# Interface changes in an antibody Fv designed against EthD

The target was the ethyl tert-butyl ether degradation protein EthD from Sphingomonadaceae.

Target sequence: MPKYKLIALTTPQAGRDAEYHDWYNNNHLPELVNKFGMHGAQRYELVARLIGNDSNPYLAIYDIETDDPMALLGAIGKATAAGELTQSDAQDFGTCYTALFTEMGDRVVPAE

Starting Fv, with the heavy chain (HC) and light chain (LC) each numbered sequentially: VH: QVQLQQSGPRLVRPSQTLSLTCAISGDSISSDYYSWSWIRQSPSRGLEWLGRTESGDGPWDDYAVSVKSRITVNPDTSRNQFTLQLNSVTPEDTALYYCARISLGLRNPPEAGDYWGQGTLVTVSS VL: QSALTQPASVSGSPGQSITISCTGTSSDPSVGGNYSWYQQHPDKAPKVLLYEVSKRPSGVSSRFSGSKSGNTASLTISGLQAEDQADYHCSSSNYFPAGVFGGGTKLTVL

Predicted starting complex, target first:
């Protein structure tokens, strides 16, 4: 099966950091992984901005293997619209970035 | 040149089915880069997405919640067209109806831009 | 019930620049979507001016530009011309082909 990464760069609403992290860690991340058969997910916090002007301090990377990535994205959207995922208004959707990427080439490892 | 040409009745009685057809020239309905949609416009609701061609087993929500119990949008690849059927209409369904090709926001579409049909004013009245 | 708020009307004189805003609630996922702007002259179908916030289709004048900051998208028309008098609609979508529309803005060229 082809492999994908779903990338989400996100920001909490001002003053709602704890609520946002609680929802993300305990509801959002596990619900996406378990409901849609993802191979896992990991959250990360920004350490340093090297190049660019994106302001999102939090990253989630979801590991996905599927023969039909558009069907998977549609299923997530449909479940969201139907209220089947735990929702939160503690995330700032005005600044977020989400996108699906597929592999290009082989994984590069250190030379021997 | 992409063109969308609409046809169908302009007057429909309450409780009947509104049926409209959109014929496509200059592109194929089978194109994966675009949504083939119906949109309506009224003074009270402005522009309103109704739905798009069903993608078979696709899990996309193809229809707006407000109409999804009454709407069907069917592709006809052999005639390169798609249809709107809206069942059990009421006077609140009176609107200017458009078909449209809408970009899905996927990577590198072959042509940027949306195309709209000419519009069909449909009146639902006894 | 528009999830996106636009001013009902704006006006400007020929040669001026004007900006039309499109604002949603930052907790609404629709504000994080791909924004499009449509121009609609009387008795005509809407025509896309911008997609993906700031991209212009072929044939659209560079006088039309777009931007987004947080939960507000903006359309700027520079060098205003009489033919720019029209209704302007914003839309946004996120994960879904179907989008939400703003209420529209009537631009009057004085």
């Amino acid at each position: 099966m082809p492999k994908y990464k779903l990338i989400a760069l996100t920001t909490p609403q001002a003053g709602r950091d704890a609520e946002y992290h609680d929802w993300y860690n305990n509801n959002h991340l596990p619900e996406l992984v378990n409901k849609f058969g993802m191979h896992g997910a990991q959250r990360y916090e920004l350490v340093a901005r090297l190049i660019g002007n994106d302001s999102n301090p939090y990253l989630a990377i979801y590991d996905i293997e599927t023969d039909d990535p558009m069907a998977l994205l549609g299923a997530i959207g449909k479940a969201t619209a139907a209220g089947e995922l735990t929702q939160s208004d503690a995330q700032d959707f005005g600044t977020c970035y989400t996108a699906l990427f597929t592999e290009m080439g082989d994984r590069v490892v250190p030379a021997e | 040149q992409v063109q969308l040409q609409q046809s169908g009745p302009r007057l429909v009685r309450p409780s009947q089915t509104l049926s409209l057809t959109c014929a496509i020239s200059g592109d194929s309905i089978s194109s994966d880069y675009y949504s083939w949609s119906w949109i309506r416009q009224s003074p009270s609701r402005g522009l309103e997405w109704l739905g798009r061609t069903e993608s078979g087993d696709g899990p996309w929500d193809d229809y707006a919640v407000s109409v999804k119990s009454r709407i069907t949008v069917n592709p006809d690849t052999s005639r390169n067209q798609f249809t709107l059927q809206l069942n059990s209409v009421t006077p609140e369904d009176t609107a200017l109806y458009y078909c449209a090709r809408i970009s899905l926001g996927l990577r590198n579409p072959p042509e940027a831009g949306d195309y709209w049909g000419q519009g069909t004013l449909v009146t639902v009245s006894s | 019930q528009s999830a996106l708020t636009q001013p009902a009307s704006v006006s400007g004189s020929p040669g001026q620049s004007i900006t039309i805003s499109c604002t949603g609630t930052s907790s609404d996922p629709s504000v994080g979507g791909n924004y499009s702007w449509y121009q609609q002259h009387p008795d005509k179908a809407p025509k896309v001016l911008l997609y993906e916030v700031s991209k212009r289709p072929s044939g659209v004048s560079s006088r039309f530009s777009g931007s987004k900051s947080g939960n507000t998208a903006s359309l700027t028309i520079s060098g205003l011309q009489a033919e720019d008098q029209a209704d302007y609609h914003c839309s946004s979508s996120n994960y879904f082909p179907a989008g939400v529309f703003g209420g529209g803005t009537k631009l009057t060229v004085l």

Nothing was measured in the laboratory: all structures were computed, and each effect was judged by a prediction model's score for the interface.

## CDR-L1 and the target's loops

The first mutant, LC Ser26Asn, ranked far worse than the starting design, which remained the template. In CDR-L1, LC Ser26 had hydrogen-bonded to target Gln13 through both side chain and backbone, and had paired its backbone with that of target Phe93. The mutant could not be placed reliably on the target, possibly because the longer amide did not fit where the small hydroxyl had.

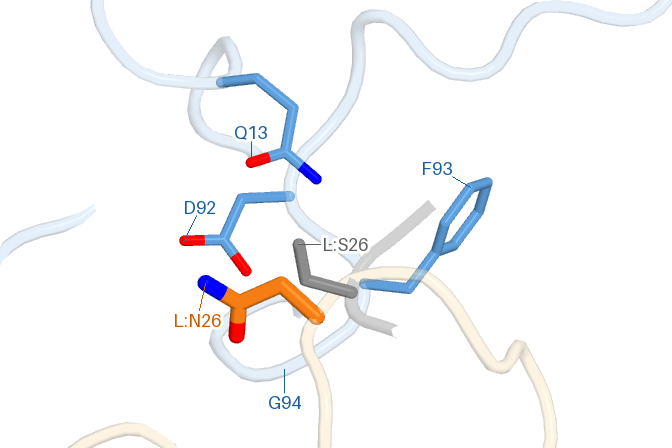
LC Ser26Asn beside target Gln13, Asp92, Phe93 and Gly94, with the old side chain gray, the new one orange and target residues blue. Throughout, dashed lines are the polar contacts of just the one model drawn; the text counts only contacts that most of the models share.

LC Ser27Ile + LC Gly32Ile was predicted to bind much more weakly. In the template, LC Ser27 lay against target Asp89, and LC Gly32 formed a main-chain hydrogen bond with target Phe93. No dependable pose emerged for the mutant. Branched side chains may have crowded the loop, although either change could have been responsible.

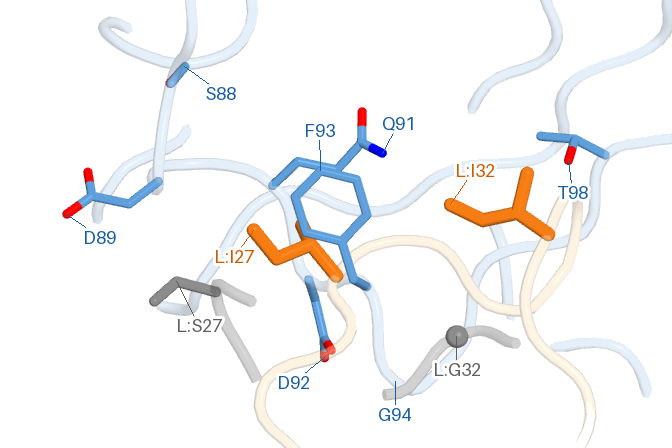
LC Ser27Ile + LC Gly32Ile superposed on the template's pose, near target Asp89, Asp92 and Phe93.

## CDR-H2, CDR-H3 and the light-chain loops

HC Pro59Ala + HC Leu104Ile left the ranking essentially unchanged and was not retained. HC Pro59 in CDR-H2 had only grazed target Gly74, and the alanine similarly grazed target Lys78. Neither residue at HC position 104, in CDR-H3, made a lasting contact, so there was probably little to gain or lose.

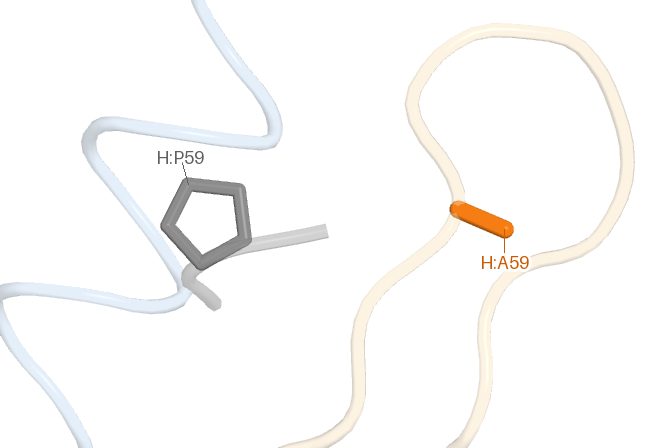
HC Pro59Ala, with the template overlaid on the mutant's pose and no target residue near enough to draw.

LC Ser26Tyr + LC Tyr95Phe gave a far poorer predicted binder, whose position on the target was uncertain. A bulky ring replaced the serine that bonded to target Gln13, while LC Tyr95, which rested on target Leu73 from CDR-L3, lost its hydroxyl. The earlier asparagine result suggested that losing the serine could have been sufficient.

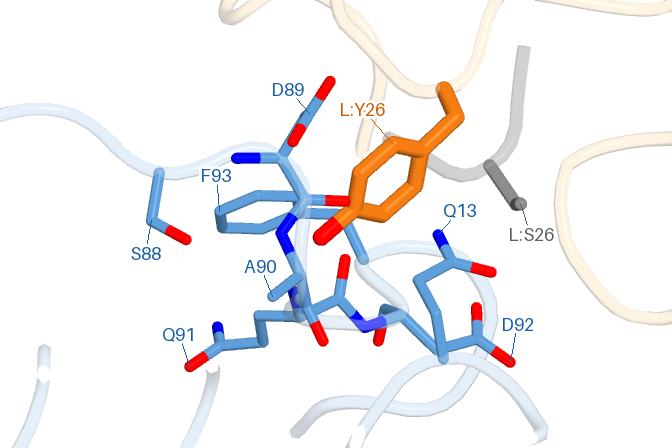
LC Ser26Tyr superposed on the template's pose, near target Gln13, Asp89 and Phe93.

For HC Glu54Phe + HC Pro59Trp, the predicted effect was positive, and this mutant became the template. HC position 54 had no persistent target contact before or after, and the tryptophan merely brushed target Lys78 where proline had brushed target Gly74. Nearby, however, HC Asp57 gained packing against target Ala71. The benefit may therefore have come indirectly, from a resettling of CDR-H2.

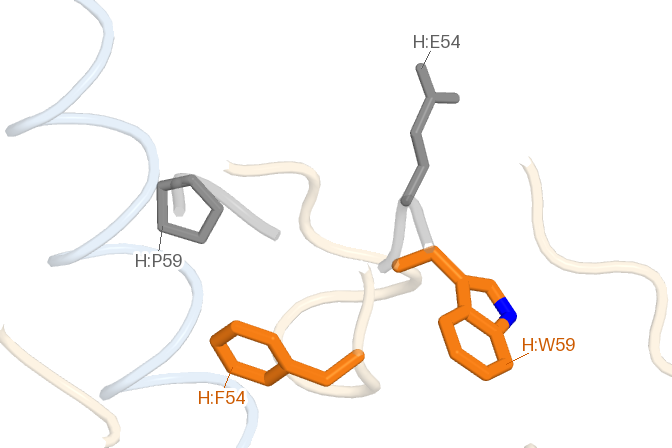
HC Glu54Phe + HC Pro59Trp, with the preceding template overlaid on the mutant's pose and no target residue within drawing range.

HC Asp57Ser + LC Pro97Thr was superior by the score, and both changes were carried forward. HC Asp57 had packed against target Ala71 and Gly74 and made a backbone hydrogen bond to target Lys78, whereas the serine hydrogen-bonded to target Asp68. A neutral hydroxyl plausibly suited that acidic neighbor better than another carboxylate. LC position 97 made no steady contact in either form, but its contribution was not tested separately.

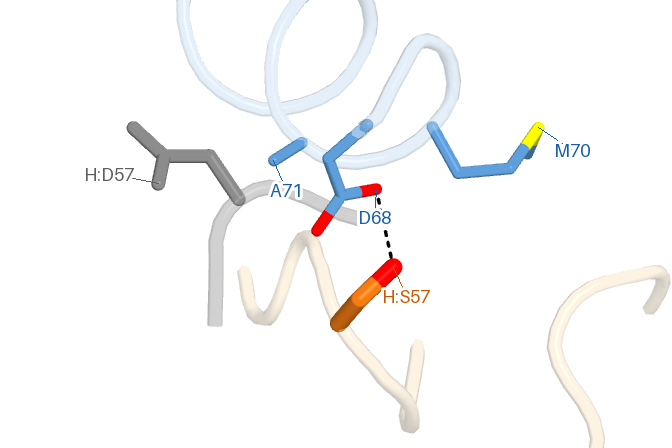
HC Asp57Ser near target Asp68, Met70 and Ala71, with the preceding template overlaid on the mutant's pose.

## CDR-H1, CDR-L1 and CDR-L3

HC Asp32Arg ranked worse than the new template. Both side chains at this CDR-H1 position made only marginal contact with target Met70. Elsewhere, LC Tyr95 gained a hydrogen bond to the backbone of target Met70, while HC Trp60 lost its packing on target Gly77. The larger, oppositely charged residue may have shifted how the Fv sat on the helix.

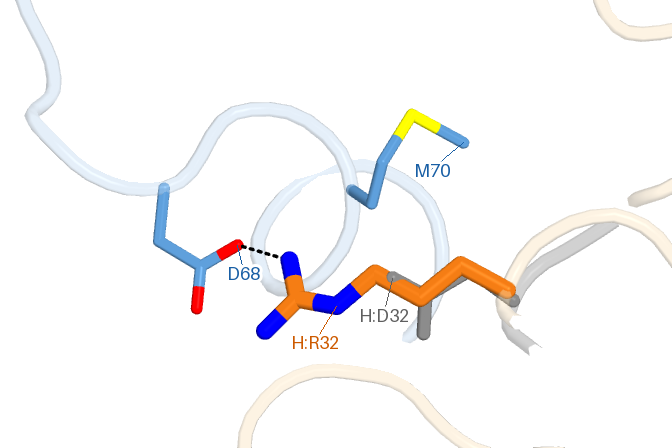
HC Asp32Arg beside target Asp68 and Met70.

LC Ser27Asp + LC Phe96Asn had a strongly negative predicted effect, and no trustworthy pose was obtained. LC Ser27 had lain against target Asp89, so an aspartate there risked charge repulsion. LC Phe96 had covered target Ile76 and Gly77, a nonpolar patch that a small amide would be expected to cover poorly.

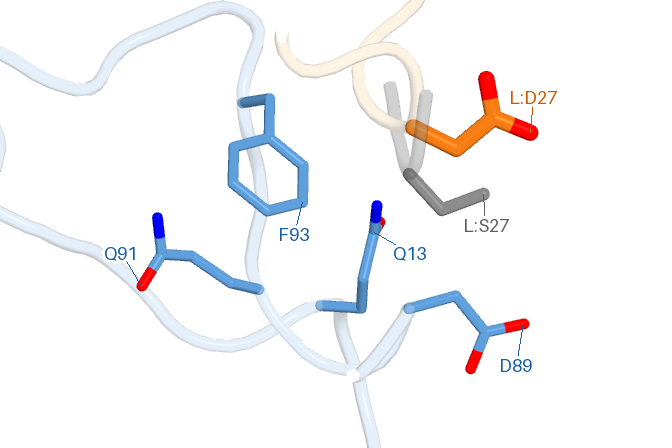
LC Ser27Asp with target Gln13, Asp89, Gln91 and Phe93.

HC Asp32Asn + LC Phe96Tyr was inferior by the score. The asparagine, like the aspartate, scarcely reached target Met70. The tyrosine kept the phenylalanine's packing against target Ile76 but not against target Gly77. Either the altered ring contact or the loss of charge at HC position 32 could have accounted for the decline.

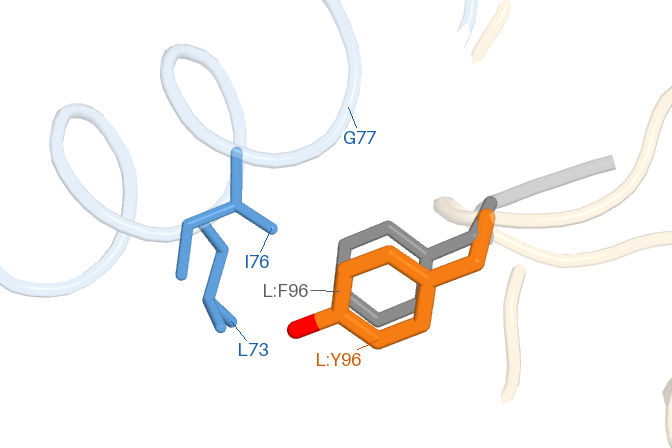
LC Phe96Tyr beside target Leu73, Ile76 and Gly77.

## CDR-H2 at the helix and CDR-L1 at the loops

With HC Trp60Gln + LC Pro29Tyr, predicted binding was much weaker, and the complex could not be modelled with confidence. HC Trp60 had spread across target Gly74, Gly77 and Lys78, and LC Pro29 had rested on target Phe93. Glycines leave a helix surface open to a broad ring, which glutamine probably could not replace. Removing the proline may also have loosened CDR-L1.

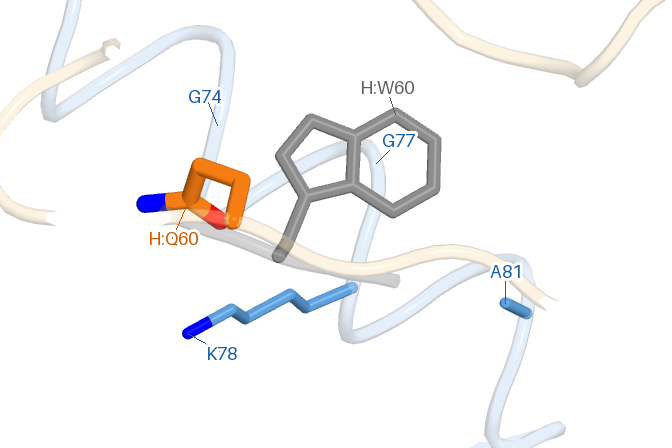
HC Trp60Gln with target Gly74, Gly77, Lys78 and Ala81.

HC Gly58Lys + LC Asp28Val ranked far worse. HC Gly58 had skimmed target Met70, Ala71 and Gly74, but the lysine found no stable partner on the target. LC position 28 stayed in slight contact with target Phe93. HC Trp60 exchanged target Gly77 for Ala75, and LC Tyr95 gained a hydrogen bond to the backbone of target Met70. These modest shifts did not explain so large a loss.

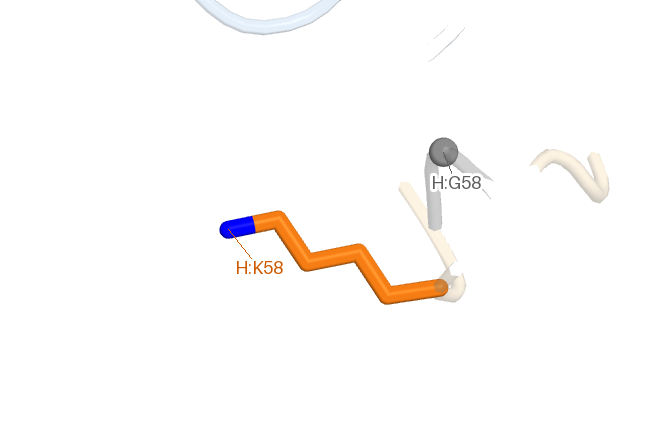
HC Gly58Lys, with the template overlaid on the mutant's pose and no target residue close enough to show.

HC Gly58Trp + HC Trp60Gln was a poorer predicted binder than the template. The new tryptophan packed against target Met70, Ala71 and Gly74, which the glycine had only skimmed, but HC Gln60 no longer engaged the helix. The decline was smaller than in the earlier HC Trp60Gln mutant, perhaps reflecting partial compensation, although that mutant had also lost LC Pro29.

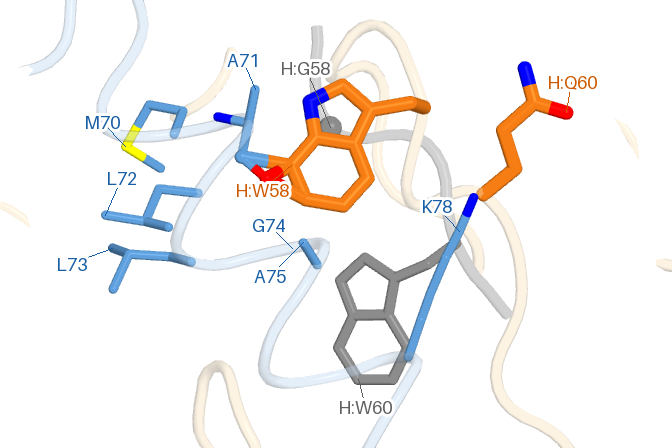
HC Gly58Trp + HC Trp60Gln alongside target Met70, Ala71, Gly74 and Lys78.

LC Ser26Leu + LC Pro29Ile proved greatly inferior by the score. The leucine kept the main-chain bond to target Phe93, but only packed against target Gln13 instead of hydrogen-bonding to it. The isoleucine contacted target Phe93 as the proline had. Nonpolar contact apparently could not make up for the lost hydrogen bonds, the lost rigidity, or both.

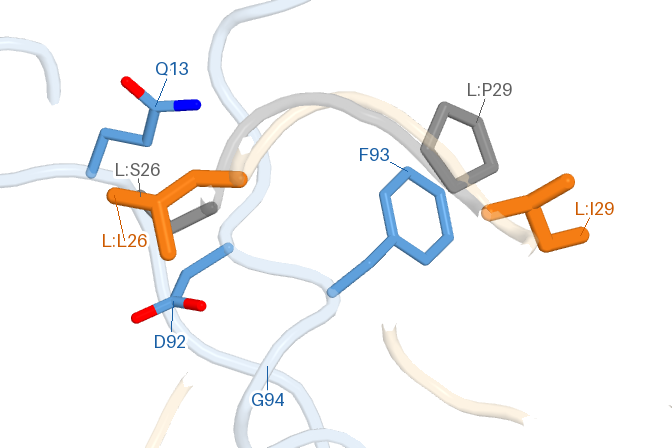
LC Ser26Leu + LC Pro29Ile beside target Gln13, Asp92, Phe93 and Gly94.

The predicted effect of HC Gly58Asp + LC Ser26Asp was strongly negative. LC Asp26 preserved the hydrogen bonds to target Gln13 and Phe93, but pressed against the like charge of target Asp92. HC Asp58 lacked the glycine's light helix contacts. Elsewhere, HC Ser57 lost its bond to target Asp68, HC Trp60 its packing on target Gly74, and LC Ser27 its packing on target Asp89. Repulsion from acidic target residues may have disturbed both loops.

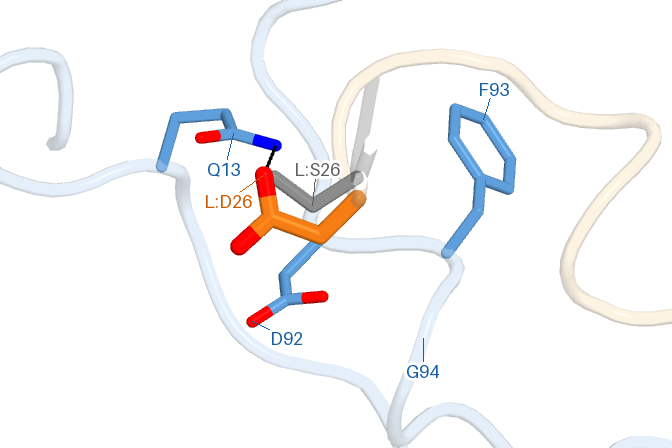
LC Ser26Asp with target Gln13, Asp92, Phe93 and Gly94.

## CDR-H2 and CDR-L3 along the helix

HC Trp59Pro was predicted to bind more tightly and became the template. The tryptophan had barely reached target Lys78, and the restored proline made no consistent contact, so direct interactions did not explain the gain. Proline may have steadied the CDR-H2 turn. The result also hinted that HC Glu54Phe had supplied the benefit of the earlier pair, although the background had since changed.

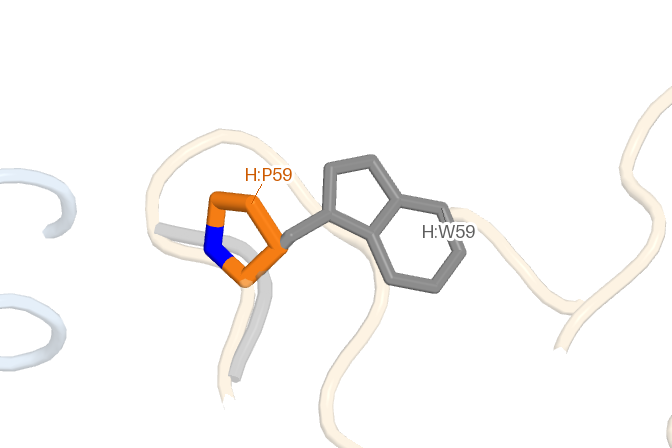
HC Trp59Pro, with no target residue near enough to draw.

HC Gly58Arg + LC Tyr95Pro ranked far worse than that template. The arginine made fuller contact than the glycine had, packing against target Asp68 and Ala71 and forming a backbone hydrogen bond to the former. The proline still touched target Leu73 but lacked the tyrosine's hydrogen bond to the backbone of target Gly74. HC Trp60 also lost its packing on target Ala81, and LC Gly32 its main-chain bond to target Phe93. These losses appeared to outweigh the local gain.

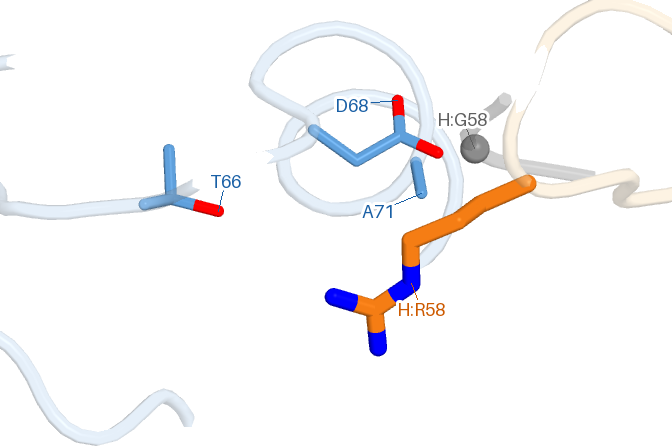
HC Gly58Arg near target Thr66, Asp68 and Ala71, with the template overlaid on the mutant's pose.

## The whole interface

The best design was the template obtained with HC Trp59Pro. It differed from the start by HC Glu54Phe + HC Asp57Ser + LC Pro97Thr, ranked far better, and had a confidently predicted interface.

Final sequences: VH: QVQLQQSGPRLVRPSQTLSLTCAISGDSISSDYYSWSWIRQSPSRGLEWLGRTFSGSGPWDDYAVSVKSRITVNPDTSRNQFTLQLNSVTPEDTALYYCARISLGLRNPPEAGDYWGQGTLVTVSS VL: QSALTQPASVSGSPGQSITISCTGTSSDPSVGGNYSWYQQHPDKAPKVLLYEVSKRPSGVSSRFSGSKSGNTASLTISGLQAEDQADYHCSSSNYFTAGVFGGGTKLTVL

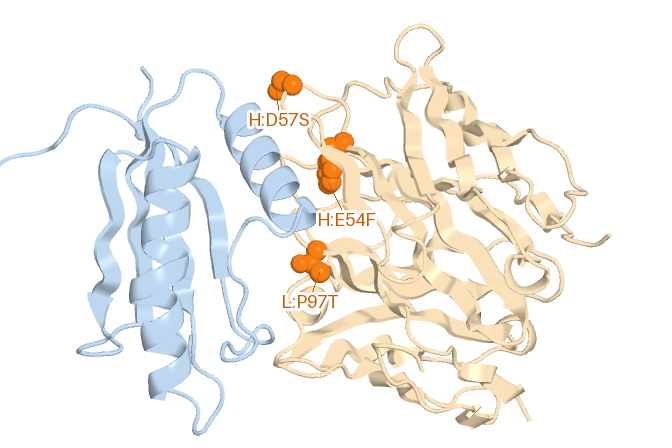
The final complex, with the target pale blue, the Fv pale orange and the side chains that differ from the start as orange spheres.

At the target's loops, the predictions favored a compact CDR-L1. A small, neutral hydroxyl at LC Ser26 suited target Gln13, and every mutant replacing it ranked far worse. LC Ser27 lay against target Gln13 and Asp89, while LC Pro29 and Val31 gave target Phe93 nonpolar contact. The backbones of LC Ser26 and Gly32 paired with that of target Phe93, and framework LC Lys68 bonded to the backbone of target Gly94.

Along the helix, the predictions favored aromatic side chains: HC Trp60 over target Gly74, Gly77, Lys78 and Ala81, LC Tyr95 at target Leu73 and Gly74, and LC Phe96 on target Ile76 and Gly77. Around them, HC Asp32 packed against target Met70, HC Ser57 hydrogen-bonded to target Asp68, and framework HC Lys68 bonded to the backbone of target Ala81.

Because most changes came in pairs, most single-position preferences remained inferences. Overall, the predictions favored keeping HC Gly58 and Pro59, and avoiding added bulk in CDR-L1, negative charge near target Asp68, Asp89 or Asp92, and loss of the rings that covered the helix.